# An antibody Fv against a helix and loop of an Lsr2 family protein

The surface covered by this Fv, on an Lsr2 family protein from Actinomycetes, consisted of a short threonine- and glycine-containing loop and one face of a neighbouring helix, where acidic side chains stood among alanines and a glycine.

Target: MAQRVVTHLVDDLTGGEATRTVLFSFDGKSFEIDLNDENLAALEGALAPYIAAGRRTGGSTARPAARRSRGSGPGTAAHVRVWAKANGYDVPERGRIPATVRAAYDKAN

Starting Fv: VH: QVQLVQSGAEVKKPGASVKVSCKAFGYTGNIYFIHWVRQAPGQGLEWVGWISIYSGRTNYAQKFQGRVTMTRDTSISTAYMELSRLRSDDTAVYYCARLNTLQYSFDIWGQGTMVTVSS VL: DIQMTQSPSSVSASVGDRVTIACRASESIRNFLNWYQQRPGKAPQLLIYAASSLQSGVPSRFSGSGSGTDFTLTINSLQPEDFATYYCQQSRSQRKTFGGGTKLEIK

Backbone model:
């Protein structure tokens, strides 16, 4: 028997339907927030002057020794789950990432 | 403070398109969206949609989906709403407004643009 | 979309009267409810945000109350400039909706 699980994201600021999960870090602390498009655009706008004035750092491939792949880094279940939602895949909130979703992530990333 | 100034009144025939502008004056650093709201003569307020100033992302009310296009030009602090395939029941005053993202309210409104659609 | 129902659709009152206007949402909007005043020929102006917070420059005779689905705008001691149309509007959803309006007329 096949099952279909549909996850509805709830916007963490206003409580309505969210469209994506956003990961961000500030001063060494990592956060996850579920946002609708309006609240995402507000966050983008608030960050815009700092992004414009800031220096984009190079990709992490330039610093492999300082970075471990454990925790919340790329390829973790949390990051795969965020990517999958953004790319239209259904994924459970917890538990194992489906092999088809993992394969799609690995192929795209 | 911030002011929103809209383009002048328009008279159009059914089937045509109209493009209304909304220019921001003063400090614009906290204008993240421009929303569009219309009001037919003697009727209430009807939300049309919004555009994000930073990303250009839009969200439209379902009844306007496929007929409305919102754009912006950040270099001149101006948002636009274009409505195509006009019909007589599109006759209305069209307002632009800023959503205040701390209050989630429309605290600044343009003066309105009358669009009249008649044969 | 979240439907907003205003009542009454019109009210006739005298200067000095106290008037209440009701607004009901089709689902909980918590406190994401705003009130606007529109004078004839003018753009709407914000009166109340977050159900009960008075916008800067708005006279204290205006007050808002409620949460969830039922909200009230109260105008104490009506003044001649208060004869206008009043709208509620929800911002819980990114797809904003307005009530049908309440026209306040001089008796």
């Amino acid at each position: 028997m096949a099952q279909r699980v549909v996850t509805h994201l709830v916007d963490d600021l206003t409580g309505g339907e969210a469209t994506r999960t956003v990961l961000f870090s500030f001063d060494g602390k990592s956060f996850e927030i579920d946002l609708n498009d309006e609240n995402l655009a507000a966050l983008e706008g608030a960050l815009a002057p700092y992004i414009a004035a800031g220096r984009r750092t190079g990709g992490s491939t330039a610093r492999p020794a300082a970075r471990r792949s454990r925790g919340s880094g790329p390829g973790t279940a949390a990051h795969v789950r965020v990517w999958a939602k953004a790319n239209g895949y259904d994924v459970p909130e917890r538990g194992r990432i489906p092999a088809t979703v993992r394969a799609a992530y690995d192929k795209a990333n | 403070q911030v002011q929103l100034v809209q383009s002048g009144a328009e008279v159009k025939k059914p089937g045509a398109s109209v493009k209304v502008s909304c220019k921001a004056f003063g400090y614009t650093g906290n204008i993240y969206f421009i929303h569009w709201v219309r009001q037919a003569p003697g009727q209430g307020l009807e939300w049309v949609g919004w555009i994000s100033i930073y990303s250009g992302r839009t969200n439209y009310a379902q009844k306007f989906q496929g007929r409305v296009t919102m754009t912006r030009d950040t270099s001149i602090s101006t948002a636009y709403m274009e409505l195509s395939r006009l019909r007589s029941d599109d006759t209305a005053v069209y307002y632009c407004a800023r959503l205040n993202t701390l209050q989630y309210s429309f605290d600044i409104w343009g003066q309105g643009t009358m669009v009249t659609v008649s044969s | 979309d979240i439907q907003m129902t205003q009542s009454p659709s019109s009210v006739s009152a005298s200067v000095g009267d106290r008037v209440t206007i009701a607004c009901r949402a089709s689902e909980s909007i918590r406190n994401f409810l705003n009130w606007y005043q529109q004078r004839p020929g003018k753009a709407p102006q914000l009166l109340i945000y977050a159900a009960s917070s008075l916008q800067s420059g708005v006279p204290s005779r205006f007050s808002g109350s409620g949460s969830g689905t039922d909200f009230t705008l109260t105008i104490n001691s009506l003044q001649p400039e208060d004869f206008a149309t009043y709208y509620c509007q929800q911002s819980r959803s990114q797809r904003k909706t307005f009530g049908g309006g309440t026209k306040l007329e001089i008796k």

All structures and effects on binding were computed, not measured. Residues are numbered sequentially along each chain, without an antibody numbering scheme. Fv residues are marked heavy or light, and the rest belong to the target. Each design was built on the best one so far, called the parent.

## Heavy Y32L and light K96R

Heavy Y32 lay against G45 and A46 on the helix, and light K96 formed a salt bridge with E38. The variant with leucine and arginine was predicted to be a stronger binder and became the parent.

The leucine kept G45, the arginine kept the salt bridge, and heavy H35 and W50 gained hydrogen bonds to E38. The light R92 backbone also bonded to T14, while light Q94 lost its bond to the D37 backbone. Better coordination of E38 may have helped, but neither replacement was tested alone.

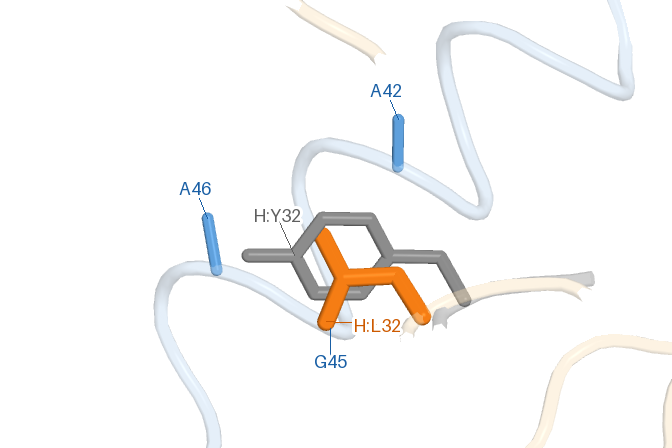
Heavy Y32L beside A42, G45 and A46, with the old side chain gray, the new one orange and target residues blue. Only one of the repeated predictions is pictured each time, with dashes for its possible hydrogen bonds; a bond that most other predictions lack is treated as absent in the text.

## Heavy L99P and Y104W

Heavy L99 touched E38, while heavy Y104 rested on T14 and N39 and hydrogen-bonded to the latter. Proline and tryptophan together seemed to diminish predicted affinity. The complex could not be modelled reliably, so a loop distorted by proline and crowding by the indole remained guesses.

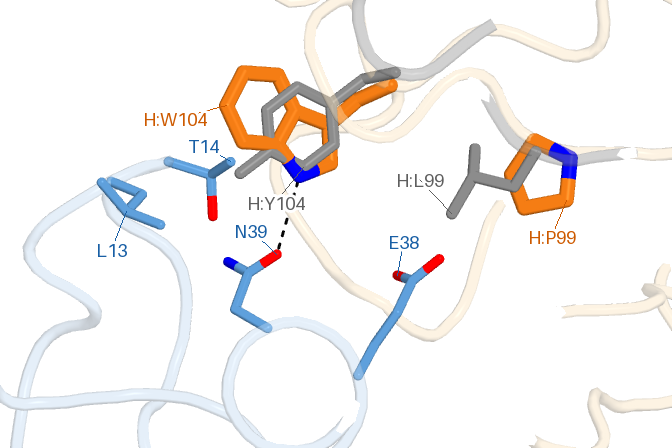
Heavy Y104W and L99P with target L13, T14, E38 and N39.

## Heavy Y104L and light F32W

The rings of heavy Y104 and light F32 both met T14. Benchmarked against the parent, the variant with leucine and tryptophan ranked lower for predicted binding. Its placement was uncertain, although leucine could not have supplied the tyrosine's hydrogen bond to N39.

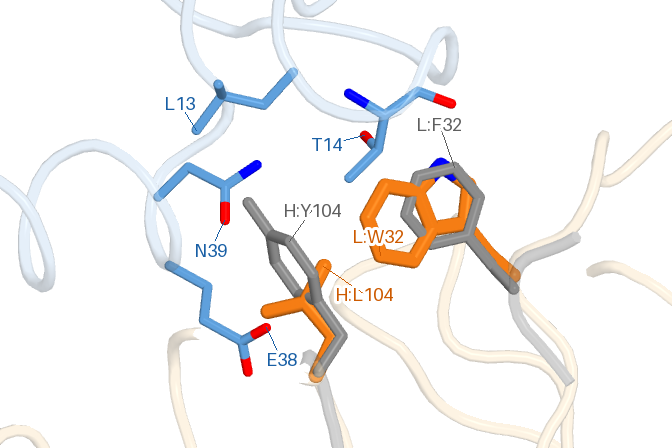
Heavy Y104L and light F32W with target L13, T14, E38 and N39.

## Light Q94N

Light Q94 lay against N36 and E38 and hydrogen-bonded to the E38 backbone. With asparagine engineered in, the target was expected to find the Fv a looser partner. The shorter amide made the same contacts, which left the loss unexplained.

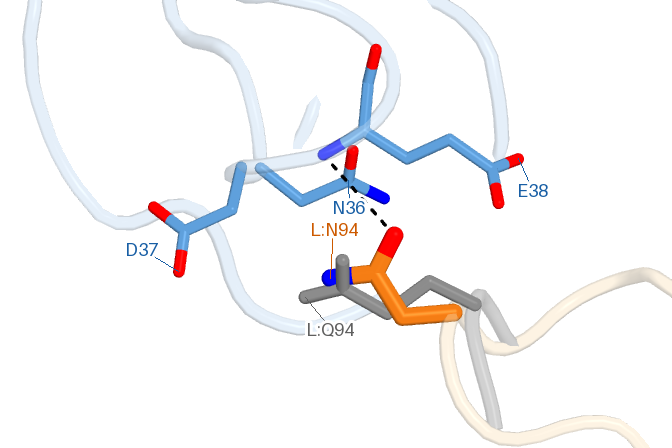
Light Q94N beside target N36, D37 and E38.

## Heavy Y104T and light F32T

Both aromatic neighbours of T14, heavy Y104 and light F32, became threonine. This variant was computed to be a far weaker binder than the parent. No dependable binding geometry emerged, and the small side chains probably could not cover the loop as the rings had.

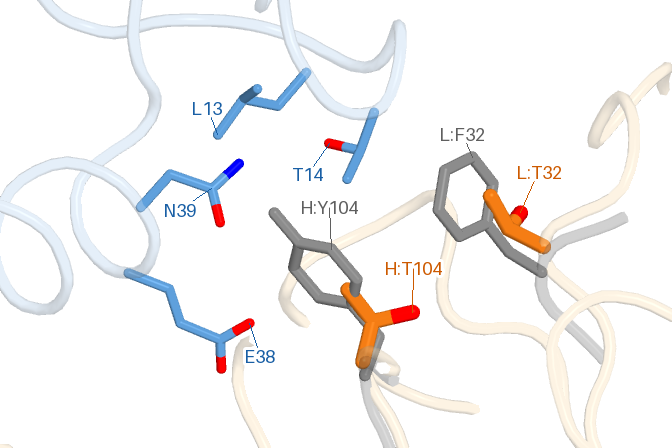
Heavy Y104T and light F32T with target L13, T14, E38 and N39.

## Light Q94Y

Tyrosine replaced the light-chain glutamine that bonded to the E38 backbone. It seemed to leave predicted affinity roughly intact, and the parent was retained. The ring lay across N36, D37 and E38 without that bond, so broader packing may have compensated.

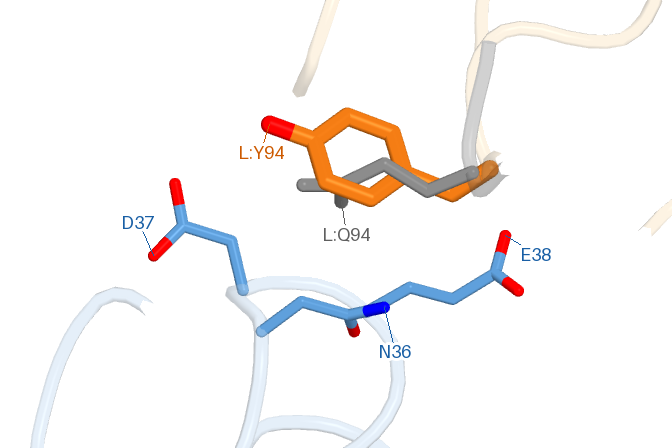
Light Q94Y beside target N36, D37 and E38.

## Heavy F33H

Heavy F33 sat on the helix over E38, A41 and A42. Set against the parent, the histidine variant ranked about equally for modelled binding and was not kept. Histidine still touched both alanines and hydrogen-bonded to the backbone of E38 and A42, but heavy W50 lost its bond to E38. The gains and losses may have cancelled.

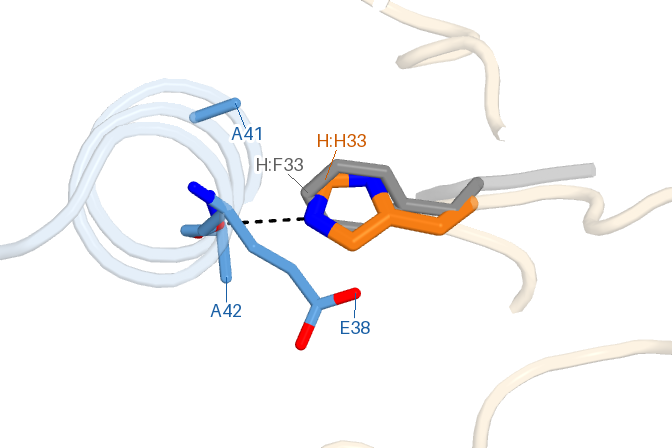
Heavy F33H with target E38, A41 and A42.

## Heavy T101F

Heavy T101 only grazed A42 in the parent. Introducing phenylalanine was predicted to give the target a looser partner. The ring found no lasting contact, and the bond from heavy W50 to E38 disappeared. Its bulk may have been hard to accommodate beside the helix.

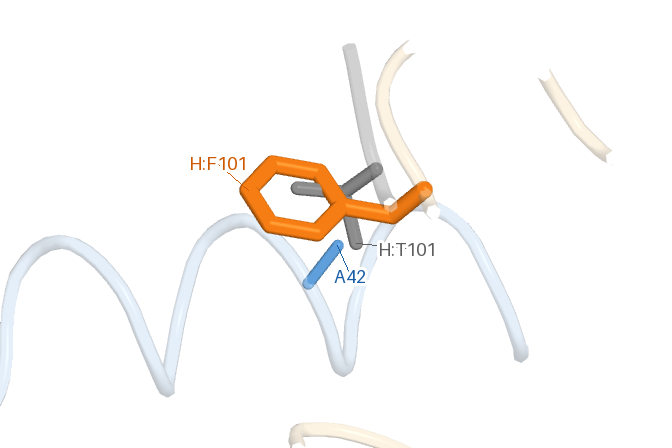
Heavy T101F with target A42.

## Heavy G29A and S55K, and light R92F

Heavy G29 had no persistent target contact, heavy S55 brushed E44, and light R92 bonded to T14 through its own backbone. The variant carrying alanine, lysine and phenylalanine was a stronger binder in the prediction, and all three replacements were carried forward.

The phenylalanine lay on G15 and G16, the alanine stayed uninvolved, and the lysine only skimmed E44. Glycines expose flat backbone that suits a ring, and lysine complements an acidic helix, but the individual contributions could not be separated.

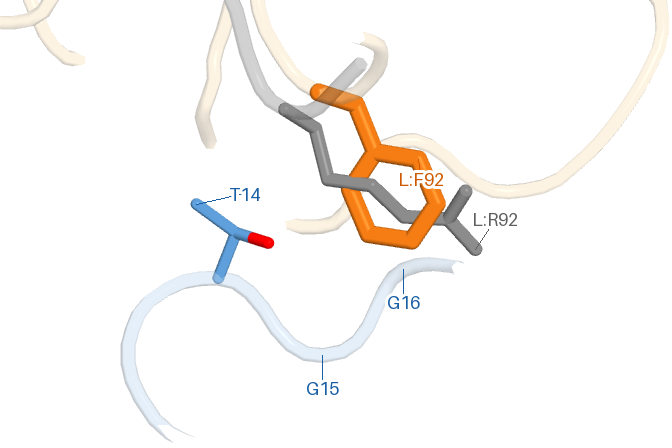
Light R92F beside target T14, G15 and G16.

## Heavy Y54S and light Q94W

Heavy Y54 covered E44, G45 and A48, while light Q94 met N36, D37 and E38. Serine and tryptophan in their places seemed to diminish computed affinity sharply. With no trustworthy model of the complex, both lost packing on the helix and crowding at its start were plausible causes.

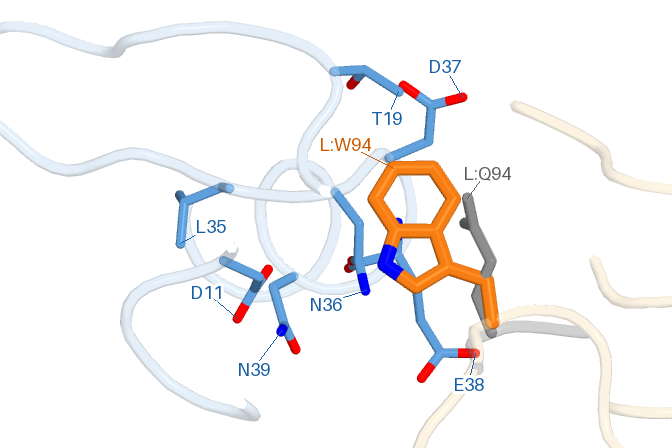
Light Q94W, laid onto the parent's pose, with target D11, T19, L35, N36, D37, E38 and N39.

## Heavy L32Y and light F92R

Heavy L32, on G45, and light F92, on G15 and G16, reverted to their starting residues. Compared with the parent, this design ranked lower for predicted binding.

The tyrosine regained A46, and the arginine touched G16 and hydrogen-bonded to T14 and the G15 backbone. These added contacts did not explain the decline, which suggested that the leucine, the phenylalanine or both had been useful.

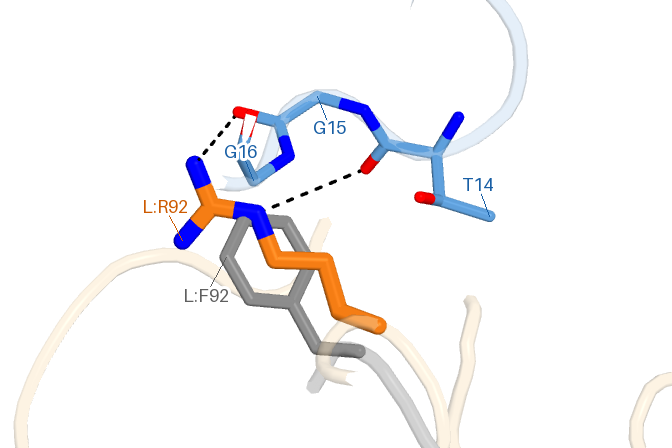
Light F92R beside target T14, G15 and G16.

## Heavy F33N, and light Q94H and R96N

Three residues converged on E38: heavy F33 by packing, light Q94 by a bond to its backbone, and light R96 by a salt bridge. With asparagine, histidine and asparagine in their respective places, the target was expected to find the Fv a much looser partner. The Fv could not be positioned with confidence. Removing both nonpolar cover and countercharge from E38 was a likely cost.

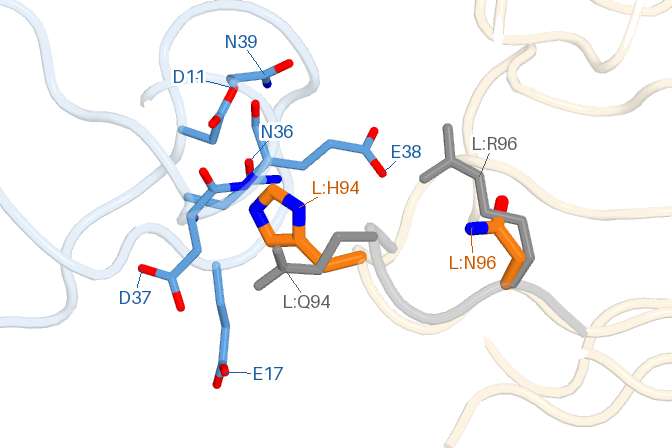
Light Q94H and R96N, superposed on the parent's pose, with target D11, E17, N36, D37, E38 and N39.

## Heavy Y54R and Y104H, and light R30N

Heavy Y54 lay along the helix, heavy Y104 bridged T14 and N39, and light R30 bonded to the T14 backbone. The variant with arginine, histidine and asparagine was predicted to be a far weaker binder. Its contacts were unresolved, but the replacements may have loosened the hold on helix and loop at once.

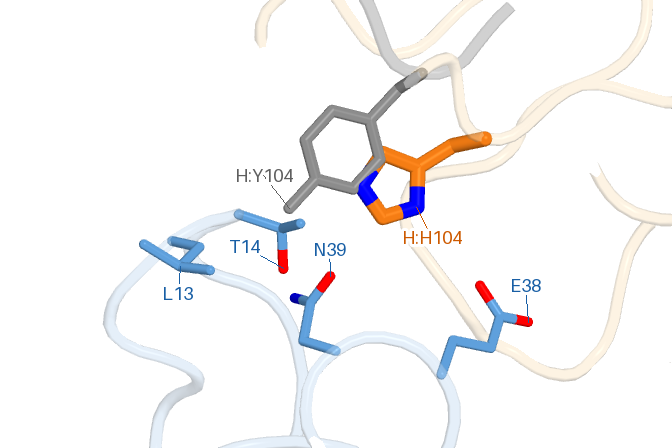
Heavy Y104H with target L13, T14, E38 and N39.

## Heavy N59H

Heavy N59 made only glancing contact with D37. Histidine seemed to leave modelled affinity essentially intact and was not adopted. It touched D37 just as lightly, as might be expected of a peripheral position.

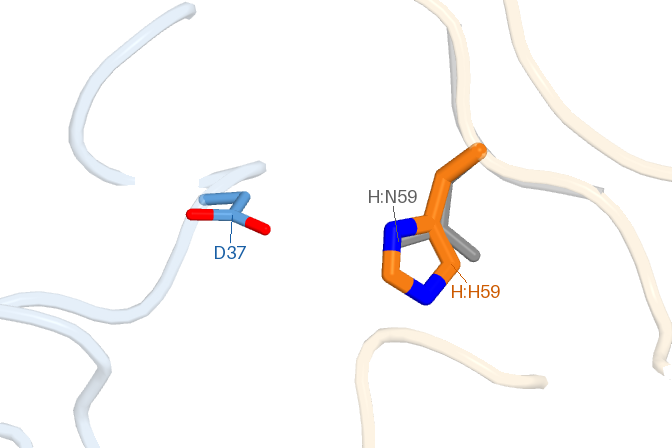
Heavy N59H beside target D37.

## Light R95S

Light R95 had no stable contact with the target. Benchmarked against the parent, the serine variant ranked about level for predicted binding, so the arginine stayed. Serine did not engage the target either, which probably explained the tolerance, and a new contact between heavy R57 and E44 brought no evident benefit.

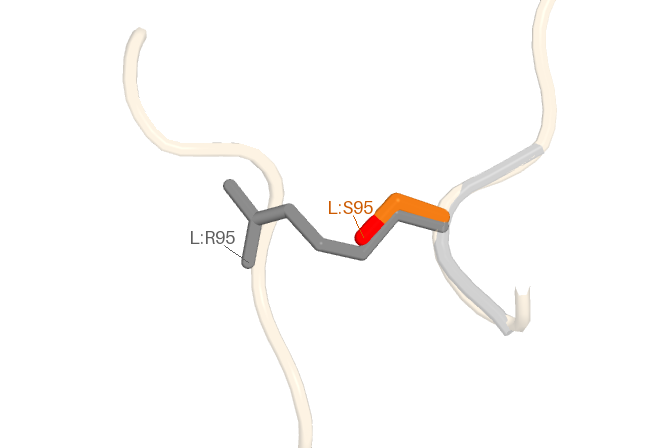
Light R95S, with no target residue near enough to be drawn.

## Heavy F33I

The ring of heavy F33 still covered E38, A41 and A42. With isoleucine engineered in, the target was predicted to find the Fv a far tighter partner, and this design became the parent.

Isoleucine touched the same residues, while heavy L32 reached A46 and heavy T101 settled against A42. The gain came although heavy W50 lost its bond to E38 and heavy R57 approached the like-charged R20. A compact, branched hydrocarbon may have let the helix seat more closely than either phenylalanine or histidine had.

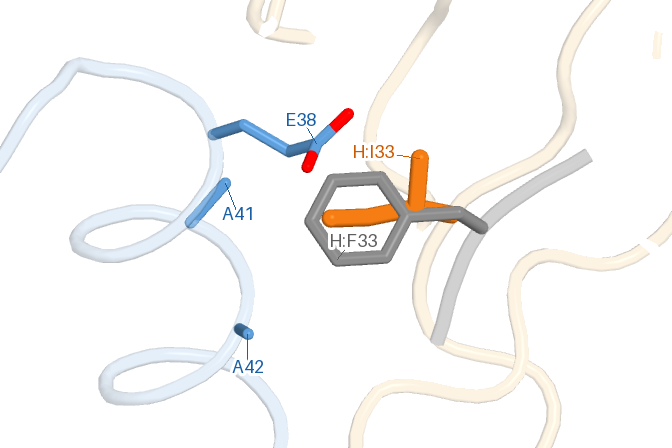
Heavy F33I with target E38, A41 and A42.

## Heavy Y104E

Heavy Y104, resting on T14 and bonded to N39, was replaced alone by glutamate. The variant was computed to be a far weaker binder than the parent. It gave no reliable structure, but losing the ring and adding negative charge near E38 probably both hurt.

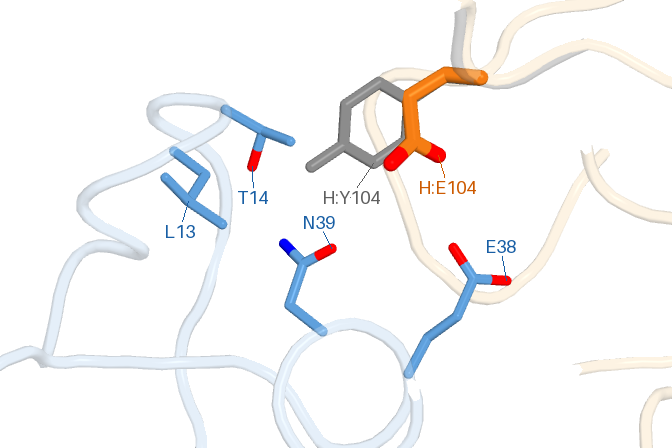
Heavy Y104E, laid onto the parent's pose, with target L13, T14, E38 and N39.

## The final design and what the target wants

The best design was the one that introduced heavy F33I, and it also carried heavy G29A, Y32L and S55K and light R92F and K96R. Its predicted binding was far better than that of the starting Fv, and its interface was modelled with confidence.

Final Fv: VH: QVQLVQSGAEVKKPGASVKVSCKAFGYTANILIIHWVRQAPGQGLEWVGWISIYKGRTNYAQKFQGRVTMTRDTSISTAYMELSRLRSDDTAVYYCARLNTLQYSFDIWGQGTMVTVSS VL: DIQMTQSPSSVSASVGDRVTIACRASESIRNFLNWYQQRPGKAPQLLIYAASSLQSGVPSRFSGSGSGTDFTLTINSLQPEDFATYYCQQSFSQRRTFGGGTKLEIK

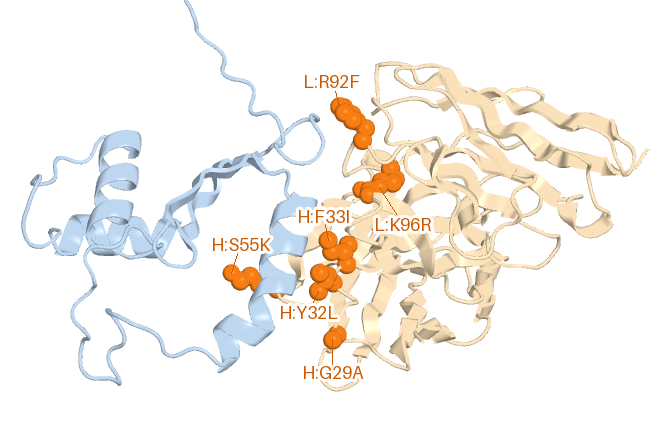
The whole final complex, with the target pale blue, the Fv pale orange and side chains that differ from the start as orange spheres.

Over the small residues of the helix, the predictions favored aliphatic side chains, above all isoleucine at heavy 33 and possibly leucine at heavy 32. Around E38 they favored polar partners: arginine at light 96, histidine at heavy 35, and glutamine at light 94, where tyrosine was also tolerated. In the final model, heavy Y54 covered the helix further along and heavy K55 and R57 formed salt bridges with E44, although none of these three was tested alone.

At the loop, the favored arrangement had tyrosine at heavy 104 spanning T14 and N39, phenylalanines at light 32 and 92, and light R30 bonded to the T14 backbone. Most of that evidence came from combined replacements.

The predictions argued against replacing heavy Y104, particularly with an acid, against a bulky ring at heavy 101, and against shortening light Q94 to asparagine. Heavy 59 and light 95 each tolerated the one replacement tried, and extra hydrogen bonds alone were a poor guide to better predicted binding.